# A nanobody against a DUF1902 domain-containing protein

The binder covers a surface of the DUF1902 domain-containing protein made up of beta strands, a short loop and one side of a neighbouring helix. Hydrophobic side chains and an exposed strand edge lie in the middle, with charged residues around the rim. No binding has been measured: all structures and outcomes here come from computational prediction.

Target sequence: MERLVNIHIEKLSEGLYLATSEEVPGLVAQGRTVAEAVEIARDVIRKLLEAREERQNTAVKFLPLPNSFDYSLIIGS

Starting design, a 124-residue nanobody (VHH): QVQLVESGGGSVQAGGSLRLSCAASGSTISNLTMAWFRQAPGKGREGVAVIIAKTFYADAVKGRFTISQDNAKNTLYLQMNSLKPEDTAMYYCAARDRSDRGVLFNDEEFYDYWGQGTQVTVSS

Residues are numbered sequentially along each chain, not by an antibody scheme. The binder's CDR2 lies over the target's strands, while its CDR3 hydrogen-bonds to the backbone of target G26, V28 and Q30 and reaches the helix. Each trial makes one or more replacements in the running best and is compared with it.

## Trial 1: F105W

F105W, in CDR3, gives a large improvement in predicted affinity over the starting design. Both the phenylalanine and the tryptophan rest against target G26 and form a backbone hydrogen bond with it. A glycine leaves room for a flat ring, and the broader indole may cover that spot better. The contacts alone do not explain the gain, especially as CDR2 loses some with target L18 and Q30. The design with W105 becomes the running best.

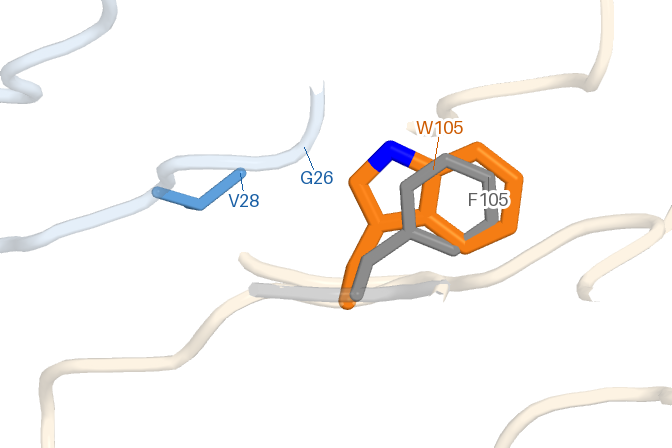
F105W beside target G26 and V28, with the old side chain in gray, the new one in orange and target residues in blue. In every panel, a dashed line is a polar contact in that particular model; the description keeps to bonds found in a majority of the models.

## Trial 2: W105Q

According to the structural model, W105Q greatly decreases binding. W105 sits against target G26, but with glutamine there the binder cannot be placed reliably on the target. Glutamine can offer the same backbone hydrogen bond, so the likely problem is trading a large ring for a flexible, polar side chain. W105 stays.

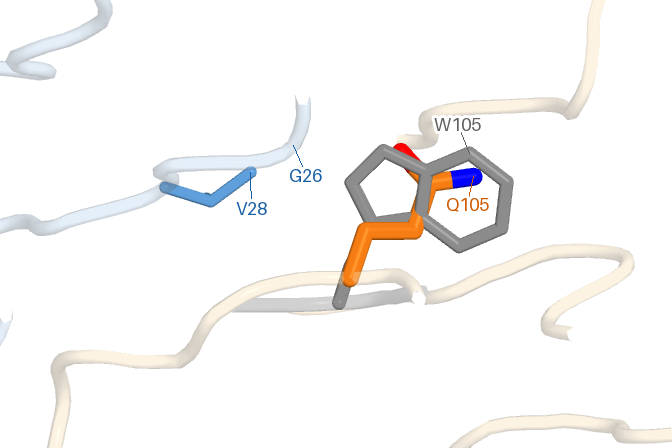
W105Q with target G26 and V28.

## Trial 3: I52F

I52F, in CDR2, registers as a predicted affinity gain. The isoleucine leans only on target V28, whereas the phenylalanine spreads across L18, V28, A29 and Q30. A broad nonpolar ring plausibly suits this largely hydrophobic face of the strands. In CDR3, binder L104 also gains contact with target G26, and W105 with V28. F52 is carried forward.

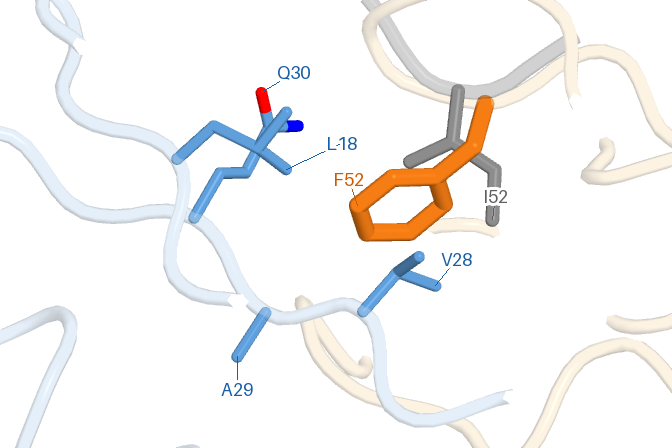
I52F with target L18, V28, A29 and Q30.

## Trial 4: R101A, L104Y and N106H

With R101A, L104Y and N106H together in CDR3, computed affinity goes sharply down. A101 keeps the arginine's contacts with target Q30 and I40, and H106 settles against target P25 and G26, which the asparagine only grazes. Y104 gives up the leucine's contacts with target L27 and V44, reaching V24 and hydrogen-bonding to the P25 backbone instead.

Binder W105 loses target V28, although D107 gains a salt bridge to target R52. Tyrosine may fit poorly between the target's strand and helix, but no single replacement can be blamed. None is kept.

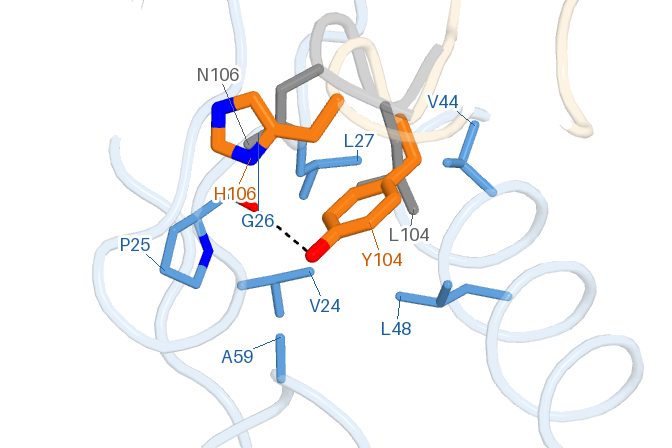
L104Y and N106H with target V24, P25, G26, L27, V44 and L48.

## Trial 5: A53G

A53G, in CDR2, is expected to leave the binder holding the target about as tightly. The alanine only brushes target L12, L18 and Q30, and the glycine still brushes L12 and Q30. The methyl group seems to contribute little, and the loss of contacts from binder R101 to target I40 and L104 to G26 carries no evident cost. A53 stays.

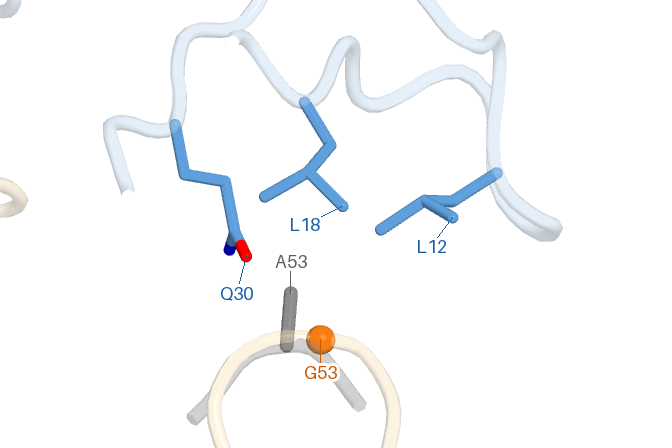
A53G with target L12, L18 and Q30.

## Trial 6: G102N

For this binder, G102N in CDR3 strongly hinders predicted binding. The glycine lies close to target V28, A29, I40 and V44 with little direct contact. Asparagine presses against A29, I40 and V44, and binder V103 gains target V28, but binder F110 loses V44. The added side chain probably crowds a tight space, besides putting a polar amide among hydrophobic groups. G102 stays.

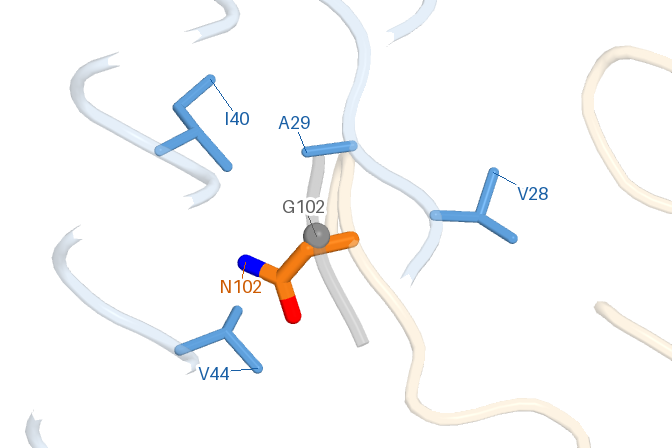
G102N with target V28, A29, I40 and V44.

## Trial 7: L32Y

L32Y, in CDR1, shows no real departure from the running best in predicted affinity. Neither leucine nor tyrosine makes lasting contact with the target, so the added ring appears to have nothing to engage. L32 stays.

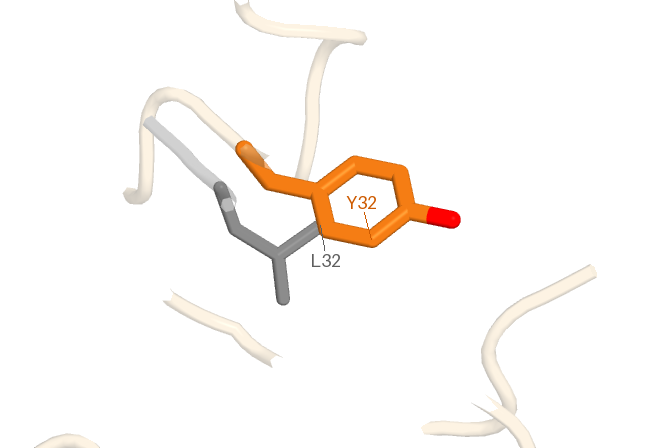
L32Y, with no target residue near enough to draw.

## Trial 8: E109D

In the model, E109D in CDR3 leaves binding essentially unaffected. Glutamate and aspartate both form a salt bridge with R55 on the target's helix. The long, flexible arginine can presumably meet either length of acid. E109 stays.

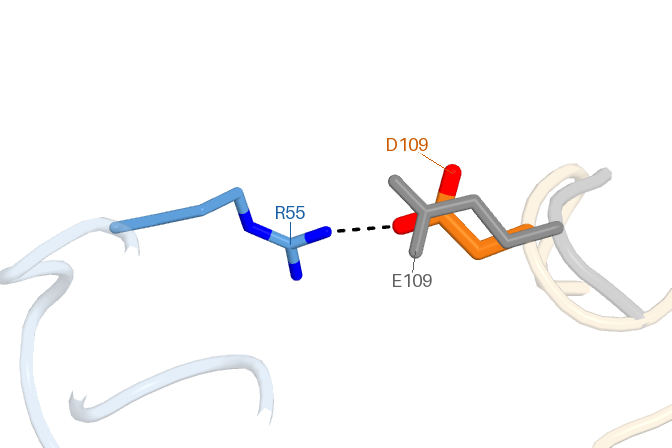
E109D with target R55.

## Trial 9: L104D, W105L and D107E

The CDR3 combination L104D, W105L and D107E comes out as a large predicted affinity loss. D104 hydrogen-bonds to the backbone of target L27 but loses the leucine's packing against L27 and V44. L105 keeps target G26 and loses V28. E107 touches target L48 and forms salt bridges with R52 and R55, where the aspartate has no steady partner.

Binder F110 also gains target K47 and L48, while binder R96 comes near the like-charged K47. A charge in the hydrophobic centre and the missing indole may outweigh the new salt bridges, though their effects cannot be separated. All three replacements are dropped.

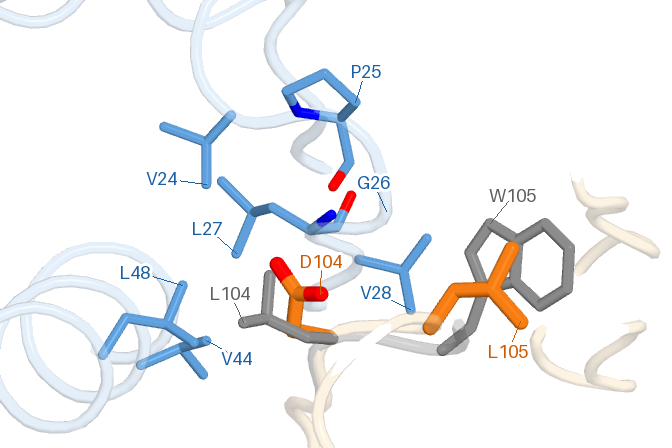
L104D and W105L with target V24, P25, G26, L27, V28, V44 and L48.

## Trial 10: G102V

G102V sends computed affinity steeply down. Valine contacts target A29 and V44, which the glycine only skims. Binder D100 and V103 gain contacts along the strand, but F52 loses target L18 and A29, and F56 loses T20. Since a nonpolar side chain fares as badly as asparagine, the likely cause is lack of room or a backbone shape that needs glycine. G102 stays.

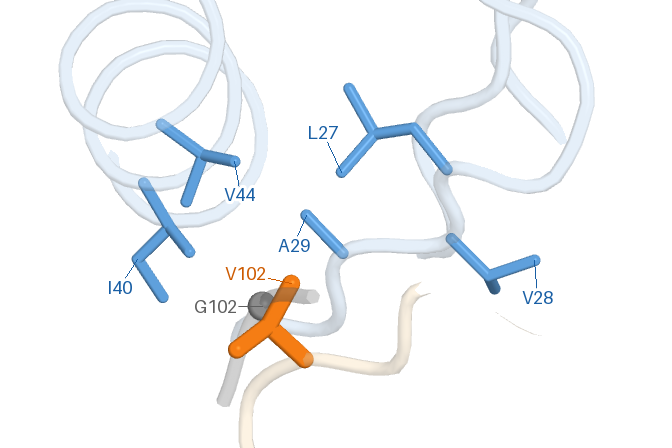
G102V with target L27, V28, A29, I40 and V44.

## Trial 11: R101G, L104M and Y111F

R101G, L104M and Y111F, all in CDR3, leave the binder with a tighter predicted hold on the target. G101 sheds the arginine's packing against target Q30 and I40 but keeps the backbone hydrogen bond to Q30. M104 retains the leucine's contacts with target G26, L27, V44 and L48 and adds V24. Neither tyrosine nor phenylalanine at 111 has a steady target contact.

Binder F110 also gains target K47 and L48. Flexible methionine may adapt well to the space between strand and helix, but the gain belongs to the set as a whole. All three are carried forward.

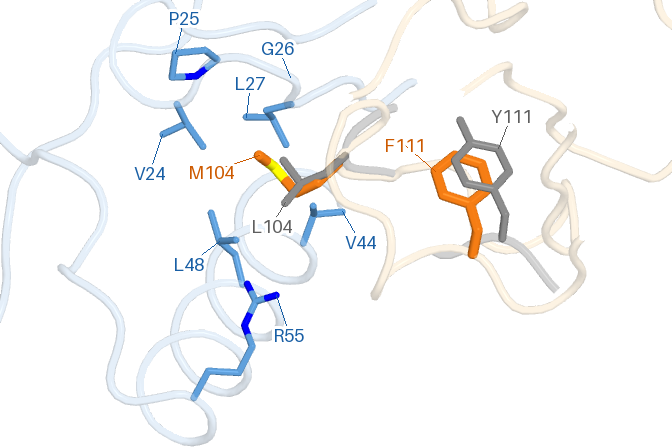
L104M and Y111F with target V24, P25, G26, L27, V44, L48 and R55.

## Trial 12: F52H

F52H is predicted to hinder binding. Histidine keeps the phenylalanine's contacts with target V28 and Q30 but loses L18 and A29. Its smaller, more polar ring probably covers this hydrophobic patch less well. F52 stays.

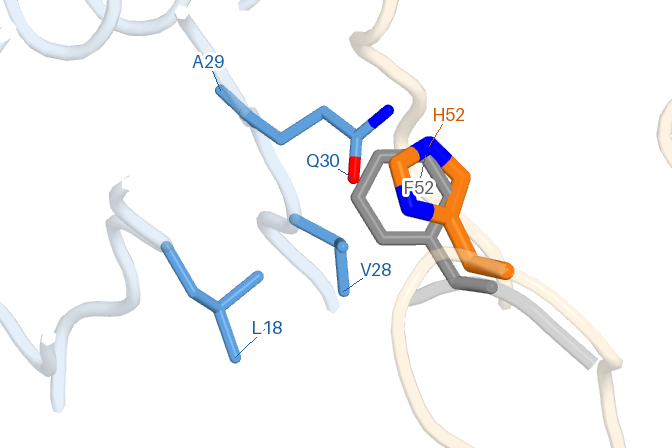
F52H with target L18, V28, A29 and Q30.

## Trial 13: F52N, K54L and G101V

F52N, K54L and G101V together bring a large decline in predicted affinity. In the running best, F52 covers the strand face, K54 forms a salt bridge with target E10 while lying against L12 and L18, and G101 hydrogen-bonds to target Q30. The variant has no dependable modelled position, so its contacts are unknown. Losing both the ring and the charge from CDR2 is a plausible cause, but neither is isolated here. None of the replacements is kept.

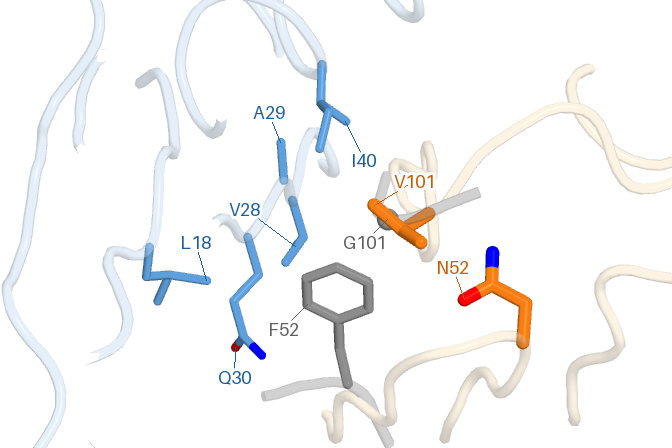
G101V and F52N with target L18, V28, A29, Q30 and I40.

## Trial 14: F52L, G101R and W105F

The model has F52L, G101R and W105F greatly decreasing binding. L52 loses target L18 and A29, and F105 loses target V28. R101 keeps the backbone hydrogen bond to target Q30 and adds a salt bridge to E36 and contact with I40, while binder A53 and F56 regain Q30 and L18 respectively. Shrinking the side chains at 52 and 105 probably costs more than these additions return, in line with trials 1 and 3. The running best is unchanged.

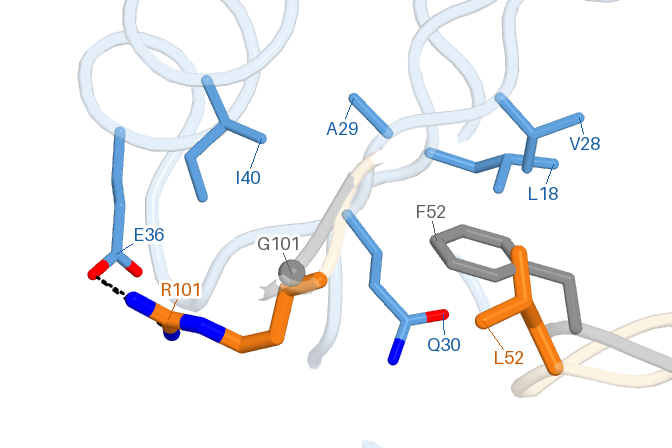
G101R and F52L with target L18, V28, A29, Q30, E36 and I40.

## Trial 15: F110L

F110L, in CDR3, shows up as a large predicted affinity loss. The phenylalanine lies against V44, K47 and L48 on the target's helix, whereas leucine makes no lasting contact. Hydrophobicity alone seems insufficient, and the ring's reach and flat face probably matter. F110 stays.

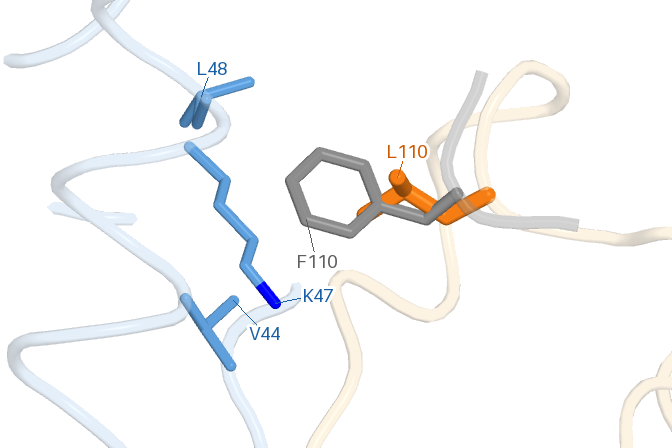
F110L with target V44, K47 and L48.

## Trial 16: M104V

With M104V, computed affinity is about flat. Valine keeps target G26 and L48 but loses V24, L27 and V44, and binder N106 loses its hydrogen bond to the backbone of target P25. The contacts do not explain why this costs so little, but the result suggests that methionine's reach is not essential. M104 stays.

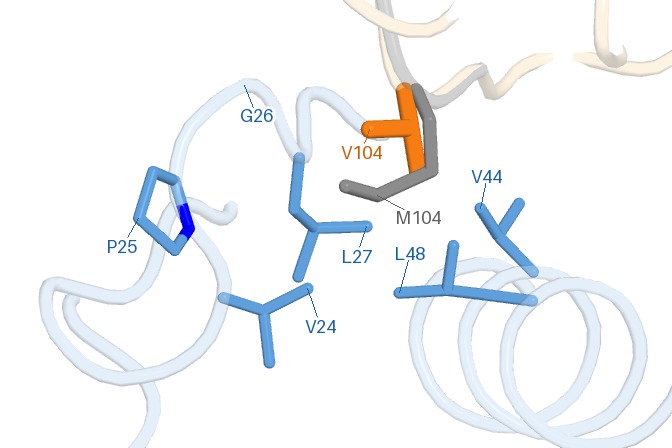
M104V with target V24, P25, G26, L27, V44 and L48.

## Trial 17: G101W

G101W is expected to leave the binder gripping the target about as tightly. Tryptophan preserves the backbone hydrogen bond to target Q30 and adds packing against L16, Q30, G31 and R32. With the smallest and largest residues performing alike, this position probably contributes mainly through its backbone. G101 stays.

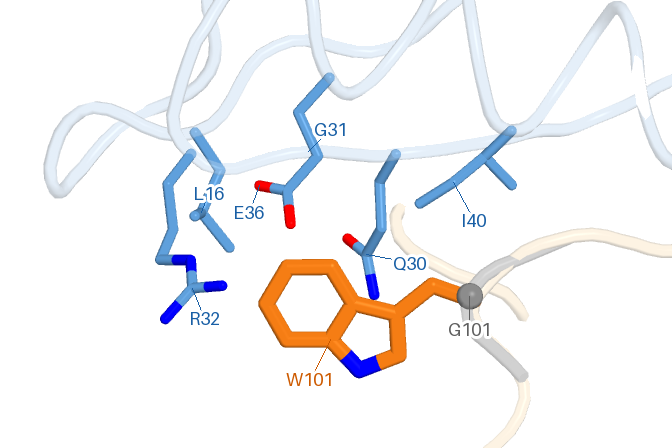
G101W with target L16, Q30, G31, R32, E36 and I40.

## Trial 18: R96F, G102R and W105Y

Together, the CDR3 replacements R96F, G102R and W105Y severely hinder predicted binding. In the running best, R96 sits near the like-charged target K47, G102 skims the strand and helix, and W105 covers target G26 and V28. The model finds no reliable placement for the variant. Arginine at 102 is a likely contributor, given the results for asparagine and valine, but the effects of R96F and W105Y cannot be judged separately. None is kept.

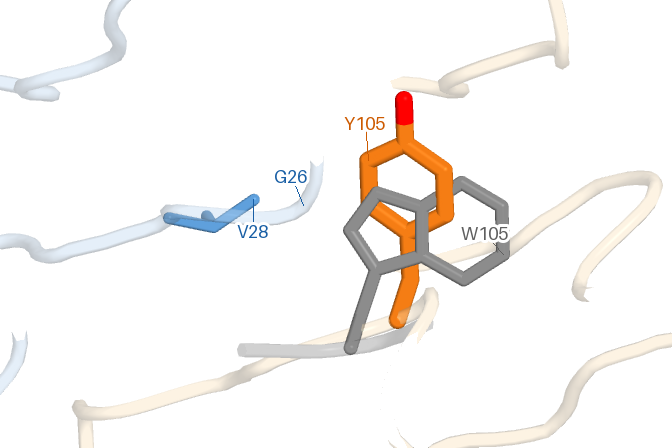
W105Y with target G26 and V28.

## The best design

The best design overall comes from trial 11 and differs from the start by I52F, R101G, L104M, F105W and Y111F. Its modelled interface is confident, and it is predicted to bind far better than the starting design.

Final sequence: QVQLVESGGGSVQAGGSLRLSCAASGSTISNLTMAWFRQAPGKGREGVAVIFAKTFYADAVKGRFTISQDNAKNTLYLQMNSLKPEDTAMYYCAARDRSDGGVMWNDEEFFDYWGQGTQVTVSS

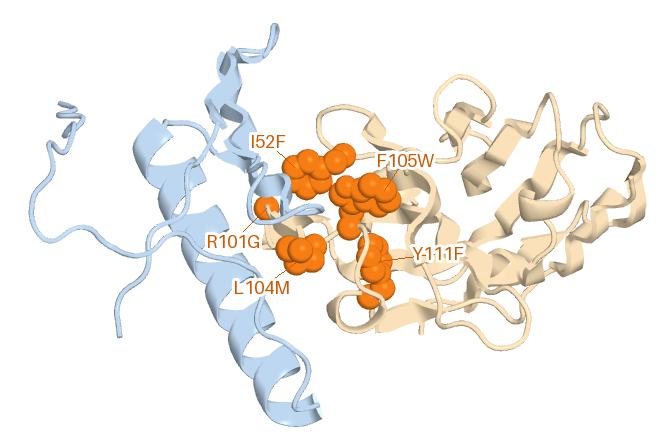
The final complex, with the target in pale blue, the binder in pale orange and side chains that differ from the start as orange spheres.

## What this target wants from a binder

The predictions favor a CDR3 that pairs with the target's strand edge, with binder positions 101, 103 and 105 hydrogen-bonding to the backbone of target Q30, V28 and G26. Around it they favor large aromatic side chains: W105 over target G26 and V28, F52 across target L18 and V28 to Q30, and F110 against target V44, K47 and L48.

Binder position 102 is best left as glycine, while its neighbour 101 accepts glycine or tryptophan alike. Position 104 accommodates methionine or valine, with leucine also present in earlier running bests. Tyrosine and aspartate appear there only in combinations predicted to bind much more weakly.

At the rim, the best design pairs binder K54 with target E10, D107 with R52 and R55, and E109 with R55, where aspartate serves equally well. The predictions argue against adding a side chain at 102, putting smaller or more polar residues at the aromatic positions, and giving up central hydrophobic packing for extra salt bridges.